# Editing a minibinder against a 2'-5' RNA ligase family protein

The target is a 2'-5' RNA ligase family protein from Alphaproteobacteria.

Target sequence: MTDFCHDDELAYRRSRTPSSPGEGLALDEPYRLAHLPLVAPAHPDVIAAKPGRSYDMGRHERIFSLVLPVPHEALAASEGYQALEAELRAAPFAHKLAWDILPRRAAKLHATICGSLSRDTPPVIGDAARRALAAIGPVTVELRGLFSGNVNVGRLYLRAYPERRAGRNAFHALQEAMGRPTTDLYVMGLHNLVDHLDAHEAAALGTLIERWWDRPILRWTAGSLWVLGASDDLVLDGRVVEEIALG

Starting binder: MDLKDALSDLQFIAQNSGGYEYIARDYLKKNAPDNEEVQKLAKLFDEGKLTDKEFFDKVMEKVEKLFEEELEE

Here is the predicted structure of the unmutated complex.
């Protein structure tokens, strides 16, 4: 039986959107700068750019990251995933979801392991890092239910739970093999809101998040990682430039 | 907001945003306005003495040290 990291070892609970009864959900400034221009460019709260900064209507220089591929055909076939999507389509905020985004990026679904390795050109990943990743081998992961974070408020995710290996978070080993700091959040981008939510809509979202929190969506064993390039945070035209074996 | 409490937000920003250094800096200036270390770094940034990356790296160094000190109890 695979032992997965628990919420008290990860940062999902402390990093979720705060819940306040009777209040709506406002899209925050990072979302309005980095995400909203891509899904609702005519929205009055779009921040098109900030002087001397990366984003221009949500687009930026190409950034390369090391990511865990999510097998999109298996996800689409998951009964849990299909049920979650059906509930989202029936939700009072369904008209505020940008439904066209997911089909455009489905083949590139992922959870980031080491973000922003290089800009404009792919990173050079040395032999020592490759040997360390190979020695770690395949890693088992479980996606669980819906998540809304306390930054980039407006994007909805699924939460990845890595296996514990010898009592230790297996994704930490991957990050250390790359010489990067360890982290405790591993989200898969799912949907984007095109508008703020009113109080009724925000309450419905909160109820869905609570109901789905502990629901397993997909479990798989990853035998490789991707070096993925993207020029926006939704990864609309992502490009896998390398596949790195685990094993 | 305490820098330690912001760690997961900073990790989330770093993994999910191409302009993460800028977003993290703006986030910290807004959400930790009374933090002396953040204010010192923000002043250096505003004076053109730090890039967004340098600002972010220095904040993360401080946060990691505070987290390590708590674990050693």
């Amino acid at each position: 039986m695979t032992d997965f990291c628990h919420d008290d070892e990860l940062a999902y609970r402390r990093s979720r959107t705060p819940s306040s009864p009777g209040e709506g959900l406002a899209l925050d400034e990072p979302y309005r700068l980095a995400h909203l221009p891509l899904v609702a460019p005519a929205h009055p709260d779009v921040i098109a750019a900030k002087p001397g900064r990366s984003y221009d209507m949500g687009r930026h220089e190409r950034i390369f990251s090391l990511v865990l591929p999510v097998p999109h055909e298996a996800l689409a076939a998951s009964e849990g995933y299909q049920a979650l999507e059906a509930e989202l389509r029936a939700a009072p905020f369904a008209h505020k979801l940008a439904w066209d985004i997911l089909p455009r990026r489905a083949a590139k679904l992922h959870a980031t392991i080491c973000g922003s390795l290089s800009r404009d050109t792919p990173p050079v990943i040395g032999d020592a890092a490759r040997r360390a990743l190979a020695a770690i081998g395949p890693v088992t992961v479980e996606l669980r239910g819906l998540f809304s974070g306390n930054v980039n408020v407006g994007r909805l995710y699924l939460r990845a739970y890595p296996e514990r290996r010898a009592g230790r978070n297996a994704f930490h080993a991957l990050q250390e093999a790359m010489g990067r700091p360890t982290t405790d959040l591993y989200v898969m981008g799912l949907h984007n809101l095109v508008d703020h939510l009113d109080a009724h809509e925000a309450a419905a979202l909160g109820t869905l998040i609570e109901r789905w929190w502990d629901r397993p969506i997909l479990r798989w064993t990853a035998g490789s990682l991707w070096v993925l390039g993207a020029s926006d945070d939704l990864v609309l035209d992502g490009r896998v430039v390398e596949e790195i074996a685990l094993g | 907001m305490d820098l330690k409490d912001a760690l997961s937000d900073l990790q989330f920003i770093a993994q999910n945003s191409g302009g993460y250094e800028y977003i993290a800096r703006d986030y910290l200036k807004k959400n930790a306005p009374d933090n002396e270390e953040v204010q010192k770094l923000a002043k250096l940034f505003d004076e053109g003495k730090l890039t967004d990356k340098e600002f972010f790296d220095k904040v993360m160094e401080k946060v990691e040290k505070l987290f390590e000190e708590e674990l050693e109890e």

Every structure and binding outcome described here is computed, not measured.

## Round 1: D9L

D9L is predicted to impair binding. In the binder's first helix, D9 hydrogen-bonds to target N150. Leucine's side chain cannot make that bond, which may explain why the variant has no reliable pose.

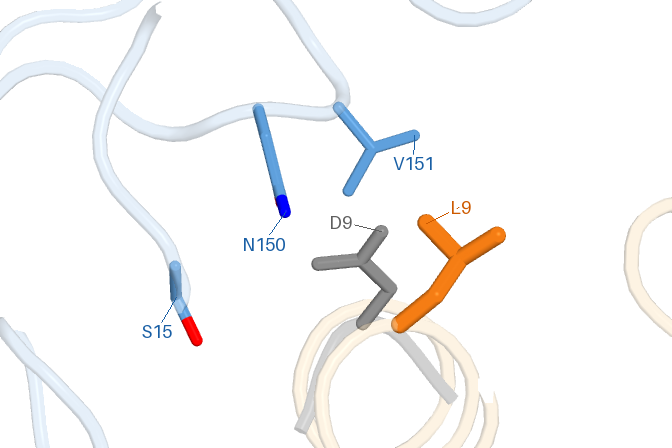
D9L near target S15, N150 and V151, with the old side chain gray, the new one orange and target residues blue. The close-ups each come from a single predicted structure, whose polar contacts are dashed; a bond that most other predictions lack is treated as absent in the text.

## Round 2: S17D

With S17D, predicted affinity decreases. The loop serine only grazes target Y55, S116, N152 and D233. No trustworthy complex emerges, but a carboxylate beside target D233 would plausibly be repelled.

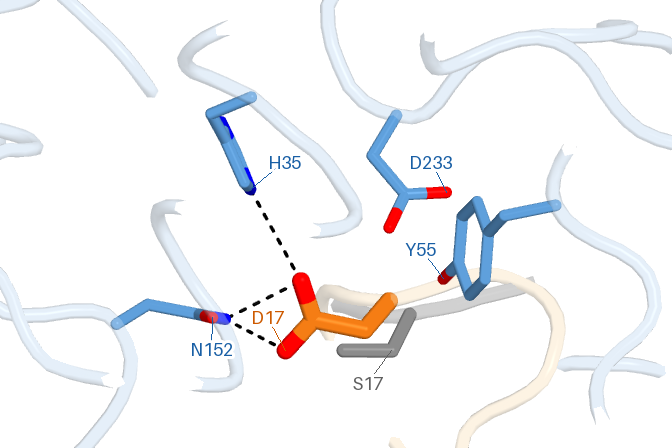
S17D beside target H35, Y55, N152 and D233.

## Round 3: Q11F+Q15E

Q11F+Q15E is expected to be a weaker binder, and its placement is uncertain. Both first-helix glutamines donate or accept hydrogen bonds: Q11 with the target's T182 backbone, Q15 with target T112 and T183. Phenylalanine removes a polar side chain and glutamate adds charge, so either could be responsible.

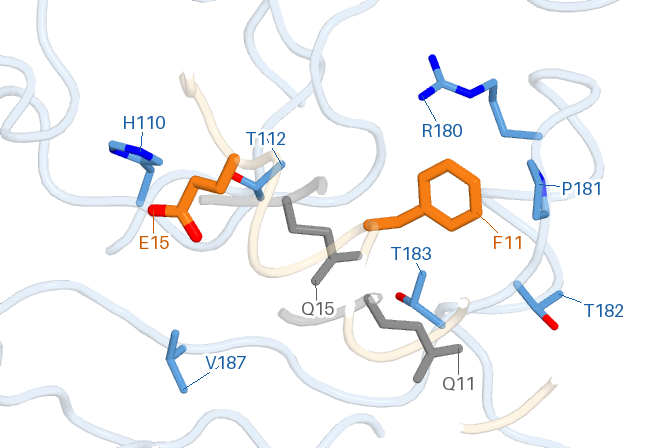
Q11F+Q15E near target T112, T182 and T183.

## Round 4: N16H+G19D+I23D+L66F

The predicted effect of N16H+G19D+I23D+L66F is negative, with no dependable pose. Binder N16 hardly reaches the target, L66 makes no steady contact, and the G19 backbone bonds to target Y55. Charging I23, which rests against target P30 and Y55, is a plausible but unisolated cause.

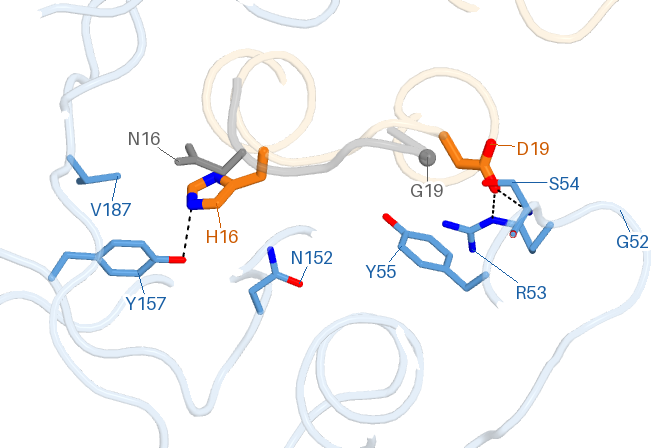
N16H and G19D near target S54, Y55, N152 and V187.

## Round 5: G18H

The modelled interface deteriorates with G18H. This loop glycine makes backbone hydrogen bonds to target Y55, R119 and D233. Histidine may crowd that close approach or disfavor the backbone shape, though the new pose is too uncertain to tell.

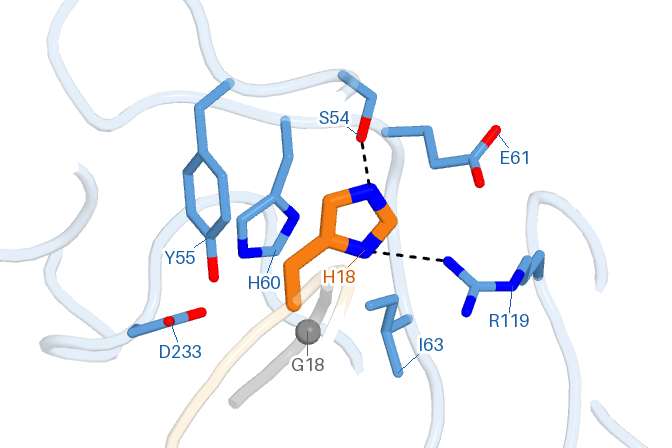
G18H near target Y55, R119 and D233.

## Round 6: D9E+Q11H+F12P+Y20A

D9E+Q11H+F12P+Y20A lowers predicted affinity and leaves the docking unresolved. It alters the hydrogen-bonding binder residues D9 and Q11 and trims Y20, which leans on target S116. Proline is a natural suspect among the four, since it disrupts helices and removes the ring lying against target Y157, L185 and V187.

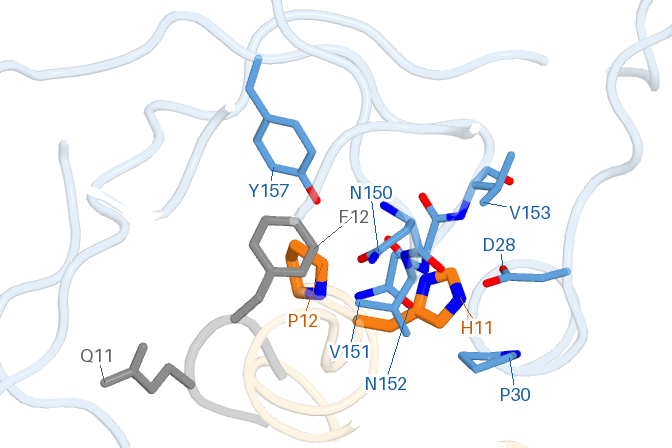
Q11H and F12P laid onto the earlier pose, near target N150, V151 and Y157.

## Round 7: G19W

G19W leaves predicted binding about the same. Tryptophan trades glycine's backbone bond to target Y55 for packing against Y55 and H60. Binder S17 gains a bond to target D233, while binder I23 loses touch with Y55. There is room for bulk here, but gains and losses seem to cancel, and the starting sequence remains the working design.

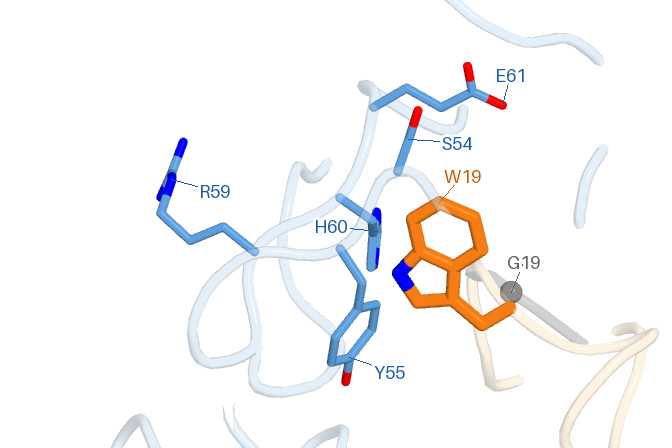
G19W beside target Y55, H60 and E61.

## Round 8: Q15N+G19M

Q15N+G19M is predicted to improve binding and becomes the working design. The shorter N15 keeps its backbone bond to target T112 and swaps target T183 for a bond to the G115 backbone. Flexible M19 spreads across target L33, A34, Y55, G58 and H60, although the binder loop loses its backbone bonds to Y55. Either new fit could account for the gain.

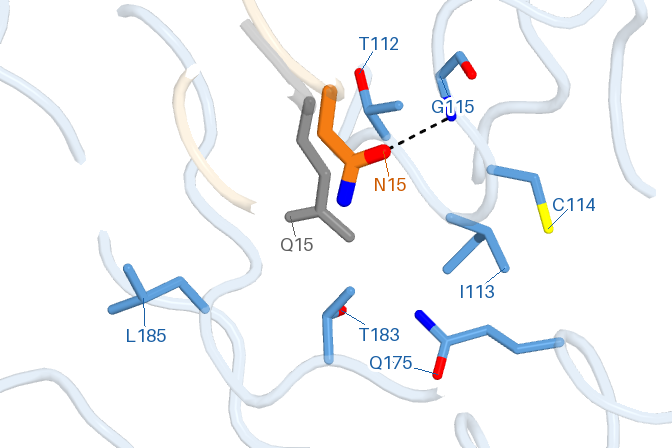
Q15N near target T112, G115 and T183.

## Round 9: I23V

I23V is expected to give a weaker binder. Valine, in the second helix, still touches target P30 and adds V151. However, binder F12 loses target V151 and Y157, and binder Y20 loses target S116. The smaller side chain may shift how the helices sit.

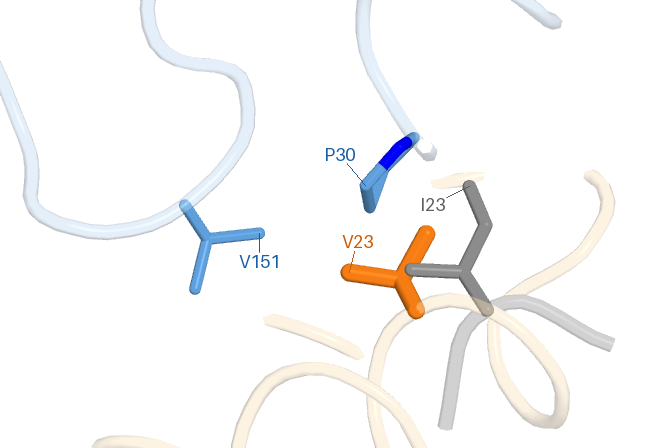
I23V next to target P30 and V151.

## Round 10: D5T

The modelled interface improves with D5T, which is kept. Aspartate has no steady contact, whereas threonine packs against target R14, as binder K4 now does too. Binder D9 also settles against target N150, while binder K30 loses its salt bridge to target E29. Closer seating of the first helix seems to outweigh that loss.

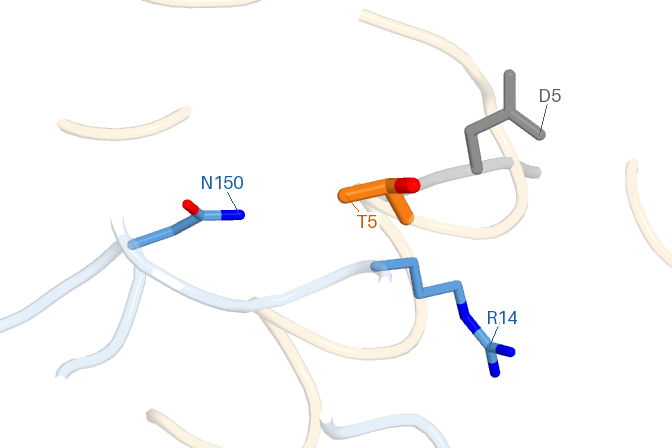
D5T near target R14 and N150.

## Round 11: D9E+Q11D+I13F+N16L

Predicted affinity decreases sharply with D9E+Q11D+I13F+N16L, and no credible pose remains. Binder D9, bonded to target S15 and N150, grows longer, and Q11 becomes shorter and charged. I13 gains bulk against target V151, and lightly engaged N16 turns hydrophobic. This face may need precise side-chain lengths, but no single edit can be blamed.

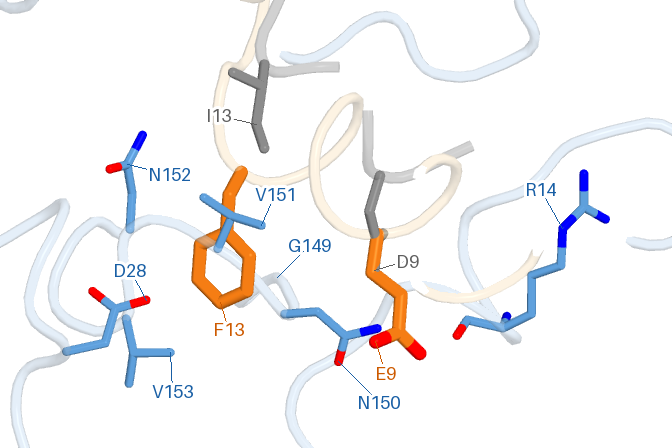
D9E and I13F laid onto the earlier pose, near target R14, N150 and V151.

## Round 12: K4R+M19R+D26G+E61D

K4R+M19R+D26G+E61D has a positive predicted effect, and all four edits carry forward. Binder R19 forms a salt bridge with target E61 and bonds to target R53 and Y55, despite the nearby positive charge of target R119. D26G removes an acid close to target E29. Binder R4 still lies against target R14, and binder position 61 stays out of contact. Better charge matching is a reasonable explanation, though the credit cannot be divided.

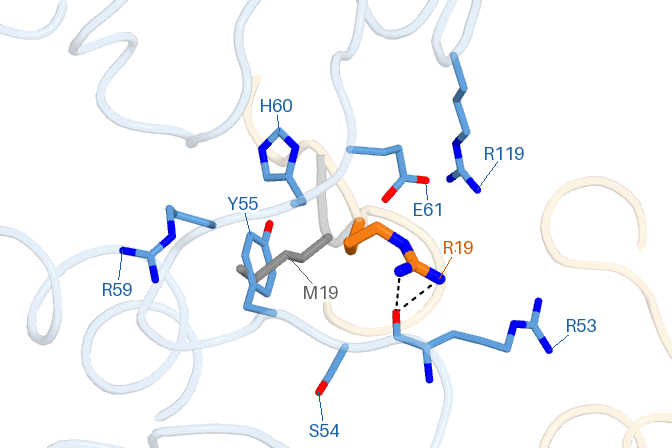
M19R among target R53, Y55, E61 and R119.

## Round 13: S17K

S17K is predicted to weaken binding, even though lysine gains a hydrogen bond to target N152 and a salt bridge with target D233. These contacts do not explain the result. Since aspartate also fares worse, the site may favor a small neutral residue, perhaps because confining either charge there is costly.

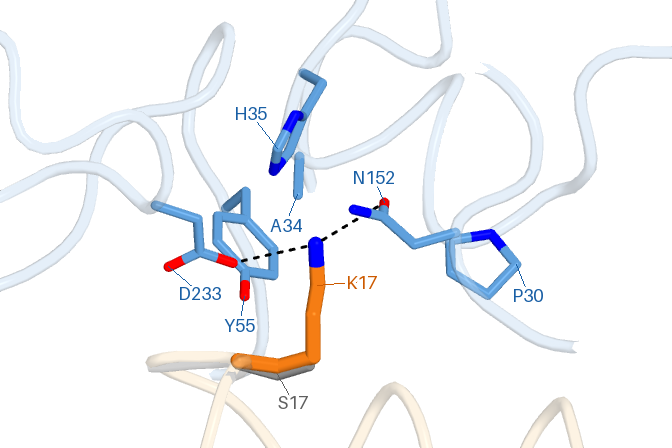
S17K beside target N152 and D233.

## Round 14: F12Y+R19Q+Y20F+E21D

F12Y+R19Q+Y20F+E21D is expected to be a much weaker binder and cannot be placed reliably. Binder Y12 brings a hydroxyl to a largely hydrophobic patch, and Q19 cannot form a salt bridge with target E61. Y20F removes a hydroxyl near target S116, while E21D shortens the acid paired with target R119. Any combination could be the cause.

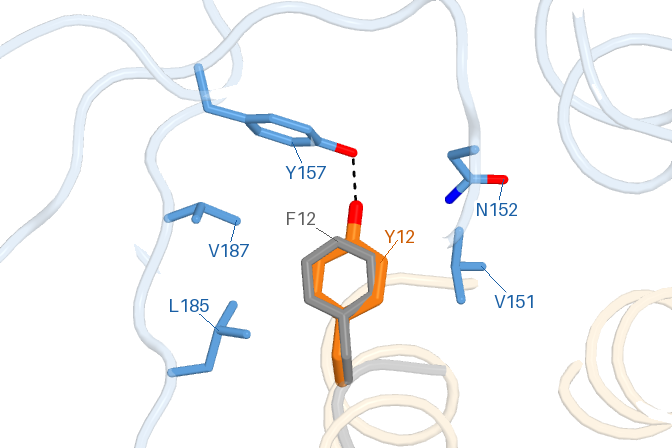
F12Y among target V151, Y157, L185 and V187.

## Round 15: F45W

Predicted affinity increases with F45W, so it joins the working design. Neither ring, in the third helix, steadily touches the target. Elsewhere, binder N15 gains a bond to target T183 and binder K29 approaches the like-charged target K50. The benefit is presumably indirect, and the contacts do not settle why.

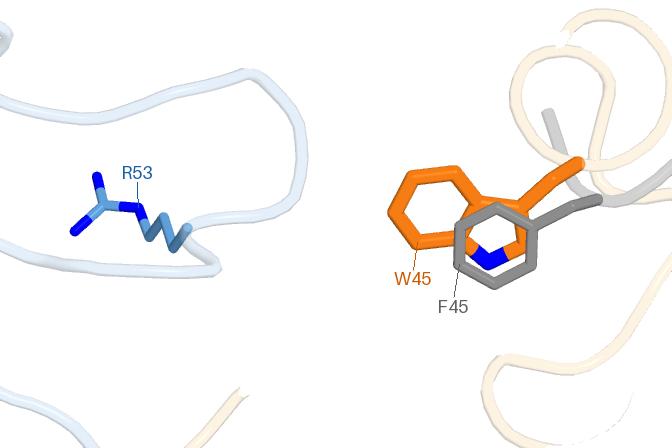
F45W with target R53.

## Round 16: Y20P

Y20P improves the modelled interface and is retained. Proline gives up tyrosine's contact with target S116. Binder T5 regains target R14, but binder N15 loses its bond to target T183, and binder R19 packs less widely. The contacts offer little explanation. Proline often suits the start of a helix, so it may steady the junction between loop and second helix.

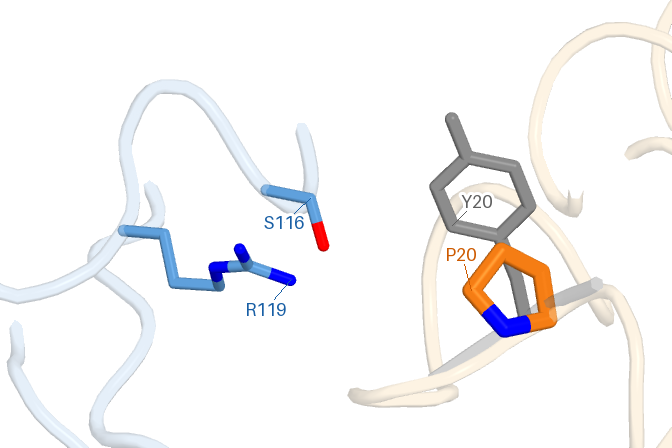
Y20P near target S116 and R119.

## Round 17: F12M+I23Y

The modelled interface deteriorates greatly with F12M+I23Y. Binder M12 keeps target L185 and V187 but loses V151 and Y157. Binder Y23 leaves target Y55, reaching A34 and N152 and bonding to H35 and D233. These new polar contacts apparently cannot replace the original packing, though neither edit is tested alone.

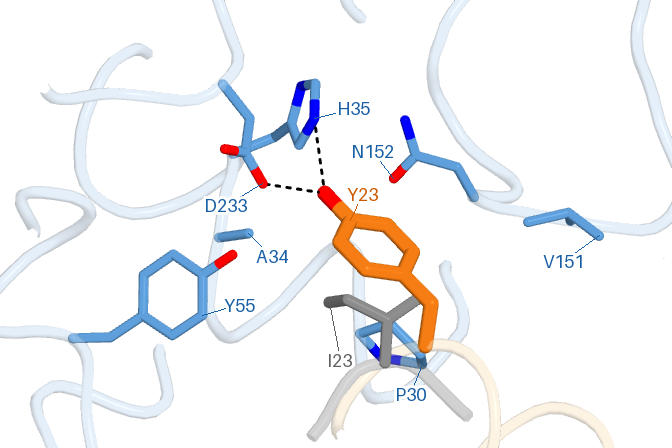
I23Y among target P30, H35, Y55 and D233.

## The final design

The best design is the working design from round 16, carrying K4R+D5T+Q15N+G19R+Y20P+D26G+F45W+E61D. It is predicted to bind far better than the start, with a confidently modelled interface.

Final binder: MDLRTALSDLQFIANNSGRPEYIARGYLKKNAPDNEEVQKLAKLWDEGKLTDKEFFDKVMDKVEKLFEEELEE

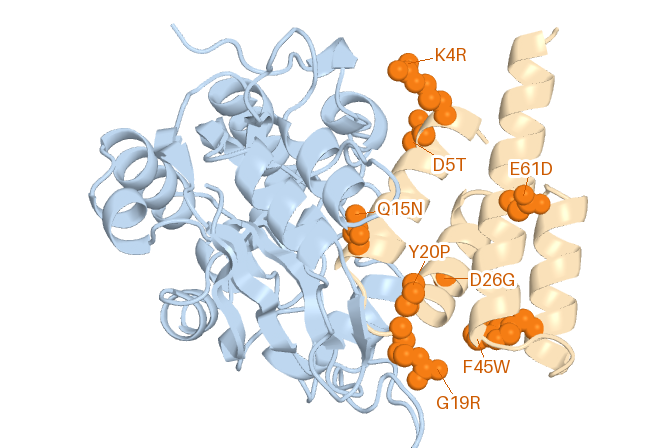
The final complex, with the target pale blue, the binder pale orange and the changed side chains as orange spheres.

## What the target wants

The predictions favor a first helix with a hydrophobic center and polar edges. Binder F12 covers target V151, Y157, L185 and V187, supported by binder I13. Every replacement of F12 fares worse, though always alongside other edits. Binder D9 bonds to target S15 and N150, T5 packs against target R14, Q11 rests on target T183, and N15 reaches the target's G115 backbone.

In the binder loop, the models prefer small, neutral S17 and glycine at 18, whose backbone bonds to target Y55 and D233. Position 19 accepts long side chains, with arginine able to reach target E61. The second helix does best with proline at 20 and isoleucine at 23, against target P30 and Y55, while binder Y22 and Y27 add aromatic packing. Tryptophan at binder position 45 appears to help indirectly.

The predictions argue against leucine at binder position 9, either charge at 17, histidine at 18 and valine at 23. They also discourage judging an edit by its new bonds alone: S17K adds a salt bridge and lowers predicted affinity, while Y20P gives up a contact and raises it.